# Designing a minibinder for RepL

The target is the replication/maintenance protein RepL from an unclassified Streptomyces, or possibly one domain of it. Its binding site combines a stretch of β-strand with neighbouring helices and loops.

Target sequence: MLVITDAAMNGEDTGPIHVVISLDFLRHLPDYKIGSLAKDAFWKIVGALAETDENGRYPHMNENGEVAIKQDELAAALGVSRRSINTAVGQLMERSFIWKSGRGRYQIHPYILFFGTSTAQARAIGYAEAKRKDGHLPPIPRPGAVIAHQIGEDGVTDIIA

Starting binder, 78 residues: MEKVETITREEFRELLDKFVESGYSYLSATQYRKDGEQYITLGGDNEPPKTYLVDFDEPFDNLASLVIYILGLFFERR

In silico complex, binder last:
Amino acid sequence: MLVITDAAMNGEDTGPIHVVISLDFLRHLPDYKIGSLAKDAFWKIVGALAETDENGRYPHMNENGEVAIKQDELAAALGVSRRSINTAVGQLMERSFIWKSGRGRYQIHPYILFFGTSTAQARAIGYAEAKRKDGHLPPIPRPGAVIAHQIGEDGVTDIIA
Amino acid sequence: MEKVETITREEFRELLDKFVESGYSYLSATQYRKDGEQYITLGGDNEPPKTYLVDFDEPFDNLASLVIYILGLFFERR
Repeated sequence: MLVITDAAMNGEDTGPIHVVISLDFLRHLPDYKIGSLAKDAFWKIVGALAETDENGRYPHMNENGEVAIKQDELAAALGVSRRSINTAVGQLMERSFIWKSGRGRYQIHPYILFFGTSTAQARAIGYAEAKRKDGHLPPIPRPGAVIAHQIGEDGVTDIIA
Repeated sequence: MEKVETITREEFRELLDKFVESGYSYLSATQYRKDGEQYITLGGDNEPPKTYLVDFDEPFDNLASLVIYILGLFFERR
């Protein structure tokens, strides 16, 4: 069970946890001409980001929305060789759909998809803008920081994230 | 939101299709539980977000499951 976090609780404007998805990216996805294994790998990385343990925590995600997942894990999940996964991940990184932020850690470009609080989203967007490389993605609007999920008048509302 | 409208899975899919067809640049979503009920809030571009009371046979376990469902709809169309 996910507990709502807002600015009043921490003295920061963290806001509720939300997801933002670029519809422009989805509309252009067929035009990017990446292989089907690369697409499958992308969705496994998204799935890992979203996975929760028995306590409702995200064991593969950190405070910036980066995903901890090994290529061996991706290969096993998709029933392919590690070499095939390395190639597929390379295609995603070449297009800046994801980038490697550390050993076994990836950041999905926050203009494509972000999952977290508004504060974490702003931080991820700032990092992405500082790391912008070649503009493989079409320009997309910076997503709004606010989700209309609010603490109810009767107290804290549980968020299922 | 003055009242909480109920939404079925079929109506939810149709709503997502309308967001896509309306040319929105992005979709934002969250879900939460209150008093034993589940709610989904959806928003995008210039629309105020709207909250729905979930009436699904198989509700989403968490927000991540909702994300996977939304993304899956786009790939099924291709």

All structures and binding effects here are computed, not measured, and may be mistaken. Each variant is compared with the reference, the best design so far. Changes always refer to the binder.

## The paired strand and the second helix

Problem. Leu27 pairs its backbone with target Ile21 and packs on target Leu23, while Phe74 contacts target Leu23 and Leu26. Does L27H+F74N improve predicted binding?

Solution. No, predicted binding declines sharply, and no reliable pose emerges. Polar side chains probably suit this greasy patch poorly, though the two changes cannot be separated.

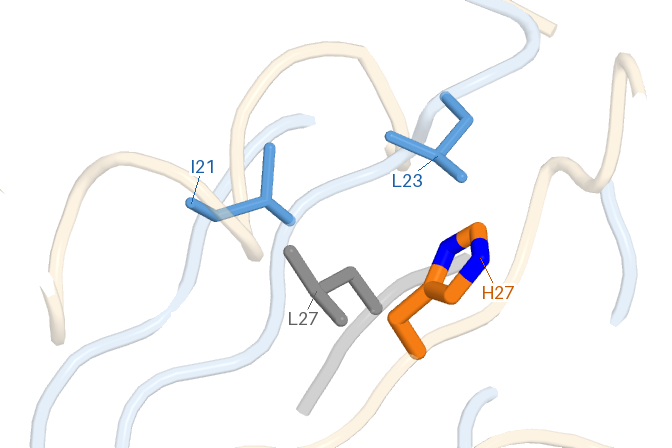
L27H near target Ile21 and Leu23, overlaid on the earlier pose, with the old side chain gray, the new one orange and target residues blue. Only one of the repeated predictions is pictured each time, with dashes for its possible hydrogen bonds; some don't hold up in repeat predictions, and the text doesn't count them.

Problem. Leu63, in the second helix, rests on target Ile17, His18 and Phe115. Does L63T help or hurt?

Solution. Neither, by prediction. Threonine keeps only Phe115, but the binder shifts and gains contacts elsewhere, including a hydrogen bond from Ser25 to target Asp24. These may offset the lost packing.

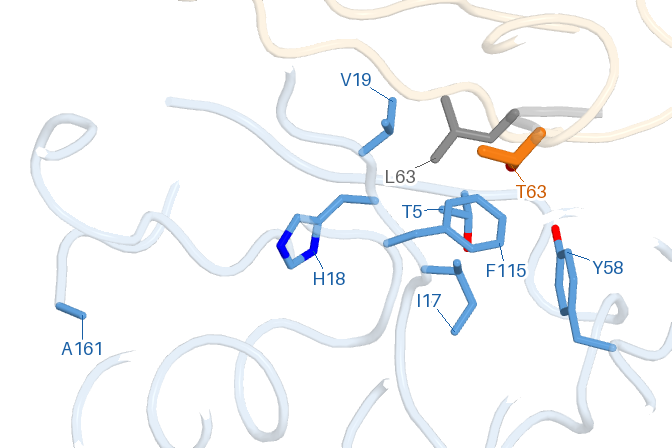
L63T with target Ile17, His18 and Phe115.

Problem. Ser28 grazes target Val19 and Val20, and Glu47 has no lasting contact. Would one expect S28A+E47R to bind less well?

Solution. No, much better binding is expected, and this variant becomes the reference. Ala28 still only grazes the valines, and Arg47 has no steady partner. The pose shifts, with binder Thr30 now hydrogen-bonding to target His18. Alanine may suit the nonpolar surroundings, but the contacts do not explain so large a gain.

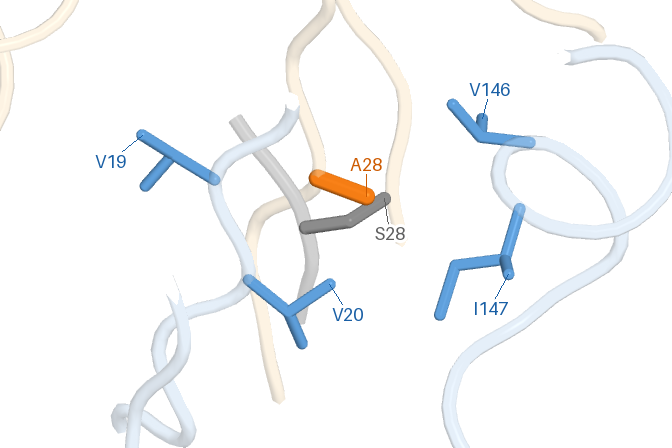
S28A beside target Val19, Val20, Val146 and Ile147.

Problem. Leu27 still lies against target Ile21 and Leu23, while Phe60 brushes target Gly56 and Tyr58. Does L27Q+F60Q reduce predicted affinity?

Solution. Yes, greatly, leaving no dependable pose. A second polar replacement at 27 suggests a need for hydrophobic packing there, although losing Phe60 could also matter.

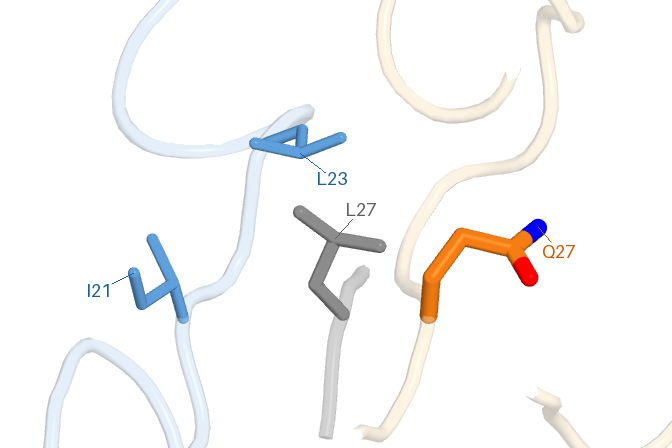
L27Q overlaid on the earlier pose, near target Ile21 and Leu23.

## Along the strand and around the helix

Problem. Tyr32 packs on target Val156. Asp35 makes a backbone hydrogen bond to target Asp13, despite their like charges. Leu63 contacts target Ile17, His18 and Val19. Is Y32Q+D35G+L63F an improvement?

Solution. No, it is a predicted step backward. Gln32 just brushes target Pro16, Gly35 loses contact, and Phe63 trades His18 for Phe115. The shifted binder also loses the hydrogen bond from its Val20 to target Arg27. These losses may outweigh relief of the charge repulsion.

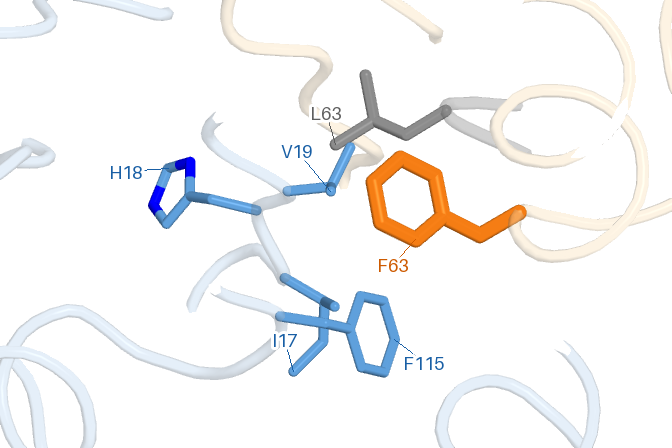
L63F with target Ile17, His18, Val19 and Phe115, the old binder overlaid on the new pose.

Problem. Tyr26 sits on target Pro143 and Gly144, and Ala64 on target Tyr58. Is modelled binding stronger with Y26F+A64R?

Solution. No, it is predicted to be far weaker. Phe26 keeps only Pro143, while Arg64 leaves Tyr58 and skims target Ala50, Glu51, Thr52 and Phe115. Arginine may be too long for this spot, though the missing tyrosine hydroxyl could contribute.

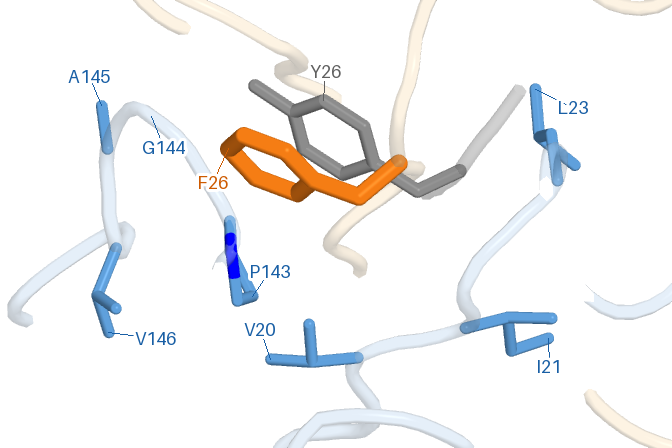
Y26F near target Val20, Pro143 and Gly144.

Problem. Gln31 pairs its backbone with target Ile17, Tyr32 touches target Val156, and Phe74 covers target Leu23, Leu26 and Arg27. Does Q31V+Y32W+F74Q help or hurt?

Solution. It hurts predicted binding. Val31 loses contact, Trp32 moves to target Gly155, and Gln74 retains only Leu26. Lost strand pairing and poorer hydrophobic cover are both plausible causes.

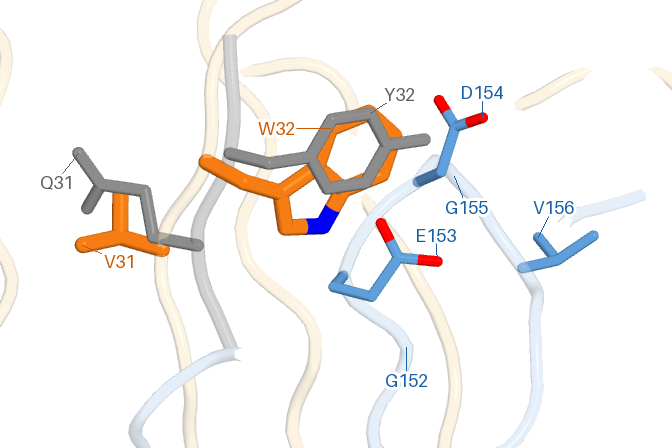
Y32W and Q31V near target Gly155 and Val156, the old binder overlaid on the new pose.

Problem. Ala29 pairs its backbone with target Val19. Is the A29H variant expected to bind less well than the reference?

Solution. Yes, much weaker binding is predicted, with no credible pose. Since this change comes alone, position 29 is responsible. The bulky ring probably cannot fit while the two strands stay paired.

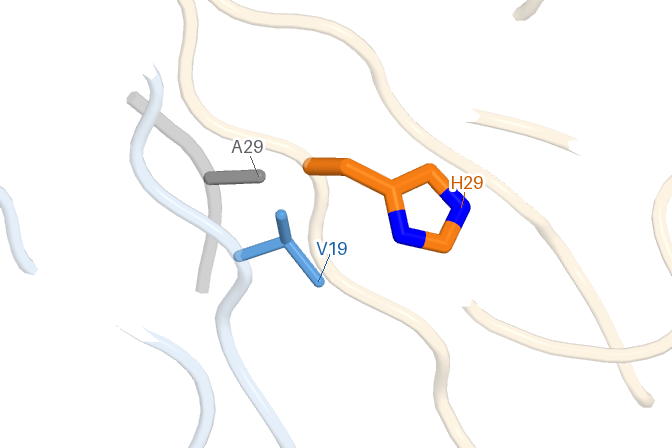
A29H beside target Val19.

## The start of the second helix and its surroundings

Problem. Ala64 packs against target Tyr58. Does A64G reduce predicted affinity?

Solution. No, predicted affinity rises, and the variant becomes the reference. Gly64 makes a backbone hydrogen bond to Tyr58. As the pose adjusts, Ala28 reaches target Ile147 and Gln31 hydrogen-bonds to target Asp6. Glycine usually costs helix stability, but here removing the methyl group may let the backbone approach more closely.

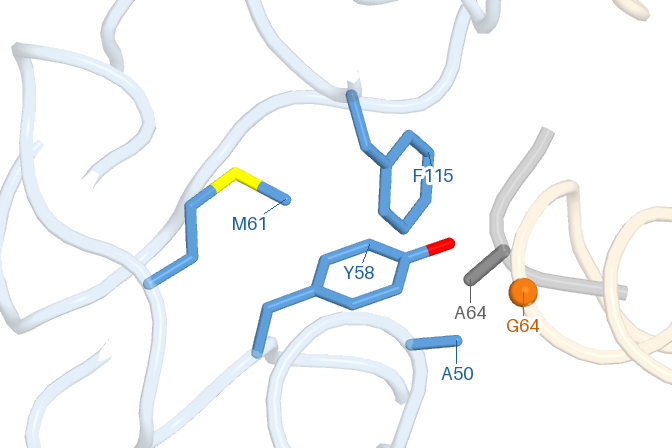
A64G among target Ala50, Tyr58, Met61 and Phe115.

Problem. Tyr26 packs on target Pro143 and Gly144, hydrogen-bonding to the latter's backbone. Leu71 contacts target Ile21 and Trp43, and Phe74 target Leu23 and Leu26. Does Y26R+L71I+F74P improve on the reference?

Solution. No, it is a large predicted step backward, without a trustworthy pose. Proline lacks the amide hydrogen that a helix needs, making it a natural suspect, but all three changes disturb contacting residues.

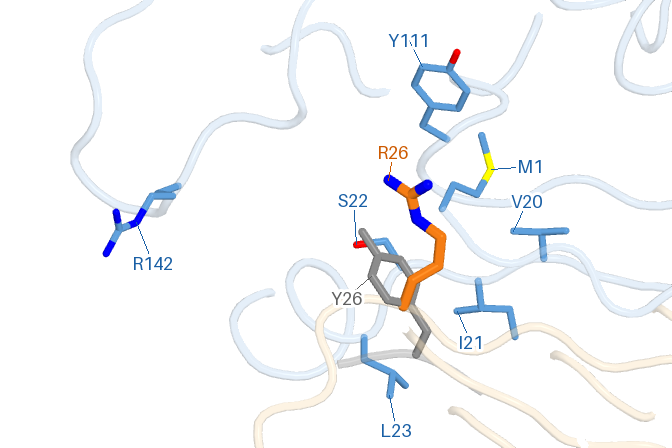
Y26R near target Val20, Ile21, Leu23 and Arg142.

Problem. Asn46 lies in a loop with no persistent target contact. Does N46D improve predicted binding?

Solution. No, it is on a par, so the reference stays. Asp46 also finds no partner, and its charge is probably too distant to matter.

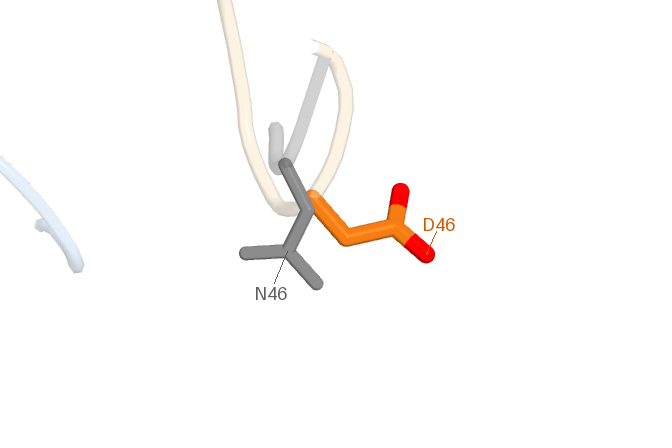
N46D, with no target residue near enough to draw.

Problem. Phe19 brushes target Leu23 and Arg27, Gln31 hydrogen-bonds to target Asp6, and Ile70 grazes target Ile21. Does F19I+Q31A+I70L help or hurt?

Solution. The prediction is that it hurts. Ile19 and Leu70 remain marginal contacts, and Ala31 exchanges the Asp6 bond for backbone pairing with target Ile17. The pose shifts, pulling Tyr26 off target Pro143 and Gly144 and Ala28 off target Ile147. That lost packing may explain the decline.

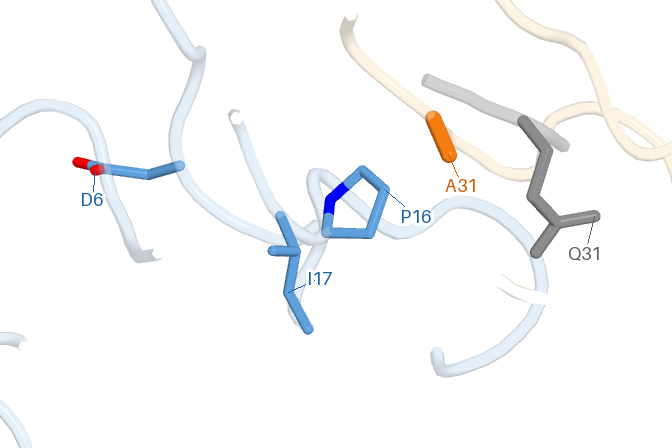
Q31A with target Asp6, Pro16 and Ile17.

Problem. Phe19 lightly touches target Leu23 and Arg27, Tyr24 makes a backbone hydrogen bond to that arginine, and Phe74 packs on target Leu23 and Leu26. Is F19R+Y24D+F74I expected to bind less well?

Solution. No, comparable binding is expected, and the reference stands. Arg19 stays peripheral and Asp24 preserves the backbone bond. Ile74 holds only Leu26, as glutamine did, but is hydrophobic. That, with new packing by binder Tyr26, Ile70 and Leu71, may make up for losing the ring.

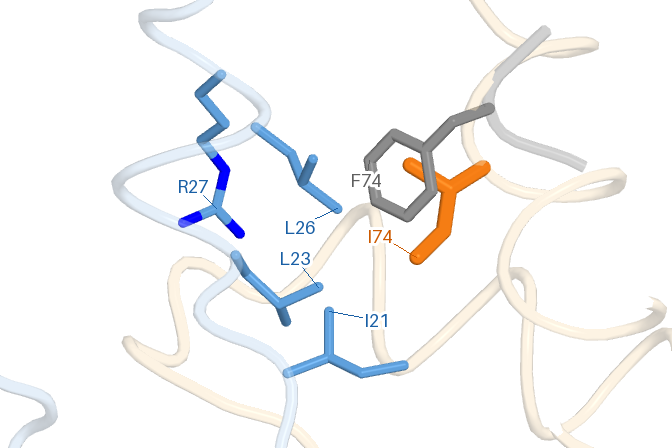
F74I near target Ile21, Leu23, Leu26 and Arg27.

Problem. Met1 has no stable contact, and the backbone of Gly64 hydrogen-bonds to target Tyr58. Does M1K+G64Y lower predicted affinity?

Solution. Yes, by a wide margin. Lys1 remains free, while Tyr64 packs on target Gly47 and Ala50 without the Tyr58 bond. The binder shifts and its Tyr32 leaves target Val3 and Thr5. As with arginine, bulk at 64 probably pushes the helix out of place.

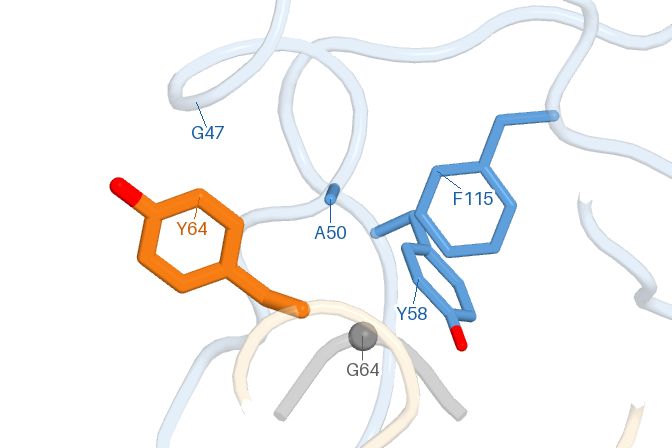
G64Y among target Gly47, Ala50, Tyr58 and Phe115.

## The hydrophobic patch and its rim

Problem. Leu27 pairs with target Ile21 and packs on target Leu23. Asn62 hydrogen-bonds to target Thr52, and Val67 contacts target Val19, Ala50 and Phe115. Is L27I+N62S+V67T an improvement?

Solution. Yes, a predicted improvement, and it becomes the reference. Ile27 keeps both interactions, while Ser62 and Thr67 touch the target only lightly. Tyr26 gains packing on target Val20, and Ile70 on target Ile21. Isoleucine is hydrophobic and favors strands, which may help, but no single change can be credited.

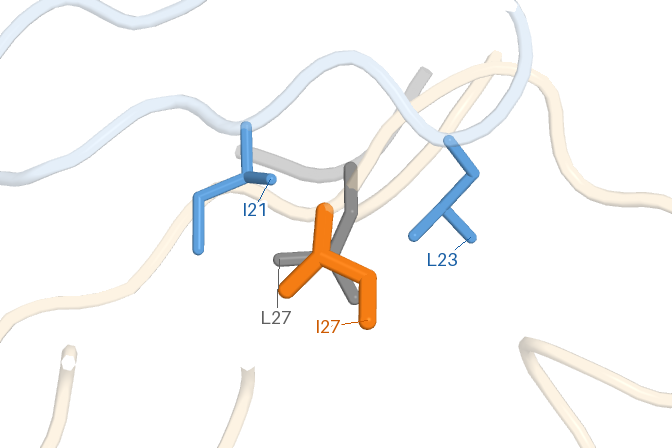
L27I against target Ile21 and Leu23.

Problem. Met1 makes no steady contact, Phe75 rests on target Leu26 and Trp43, and Arg78 skims target Pro30. Does M1H+F75R+R78Q strengthen modelled binding?

Solution. No, it is about level, and the changes are not kept. His1 stays free and Gln78 marginal. Arg75 loses Leu26 but still packs on Trp43, perhaps because its long chain and flat charged group can lie against an aromatic ring.

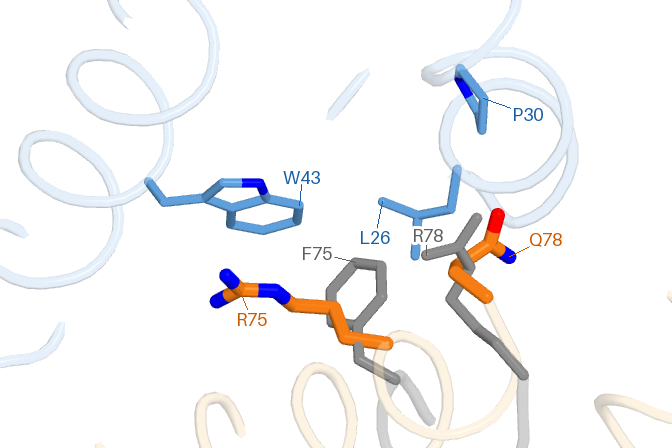
F75R and R78Q near target Leu26, Pro30 and Trp43.

## What RepL wants from a binder

The best design carries L27I+S28A+E47R+N62S+A64G+V67T. It has a confidently modelled interface and is predicted to bind far better than the starting binder.

Final sequence: MEKVETITREEFRELLDKFVESGYSYIAATQYRKDGEQYITLGGDNRPPKTYLVDFDEPFDSLGSLTIYILGLFFERR

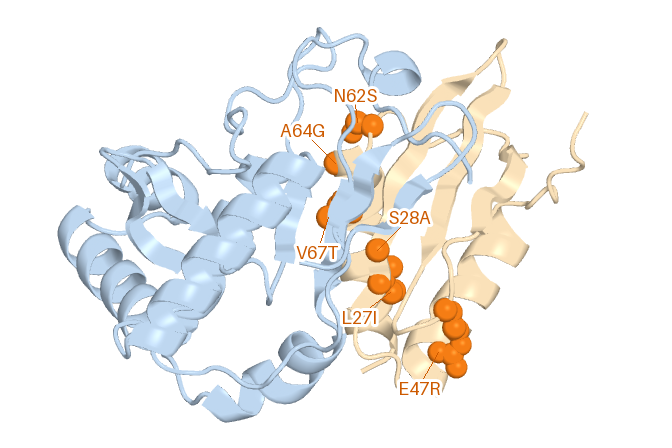
The final complex, with the target pale blue, the binder pale orange and side chains that differ from the start as orange spheres.

The predictions favor a binder that pairs its backbone with the target's strand, through Ser25, Ile27 and Ala29. Position 27 appears to need a hydrophobic side chain against target Leu23, and position 29 a small one. Alanine at 28 and arginine at 47 are favored as a pair. Tyr26 is worth keeping, though it is never changed alone.

On the second helix, the predictions favor glycine at 64, whose backbone can reach target Tyr58. Hydrophobic residues at 70, 71 and 74 cover target Ile21, Leu23, Leu26 and Trp43. Position 63 tolerates threonine, and 75 appears to tolerate arginine.

The models argue against bulk at 29 or 64, polar side chains at 27, and asparagine, glutamine or proline at 74. Apart from position 29, those warnings rest on variants with several changes and are less certain.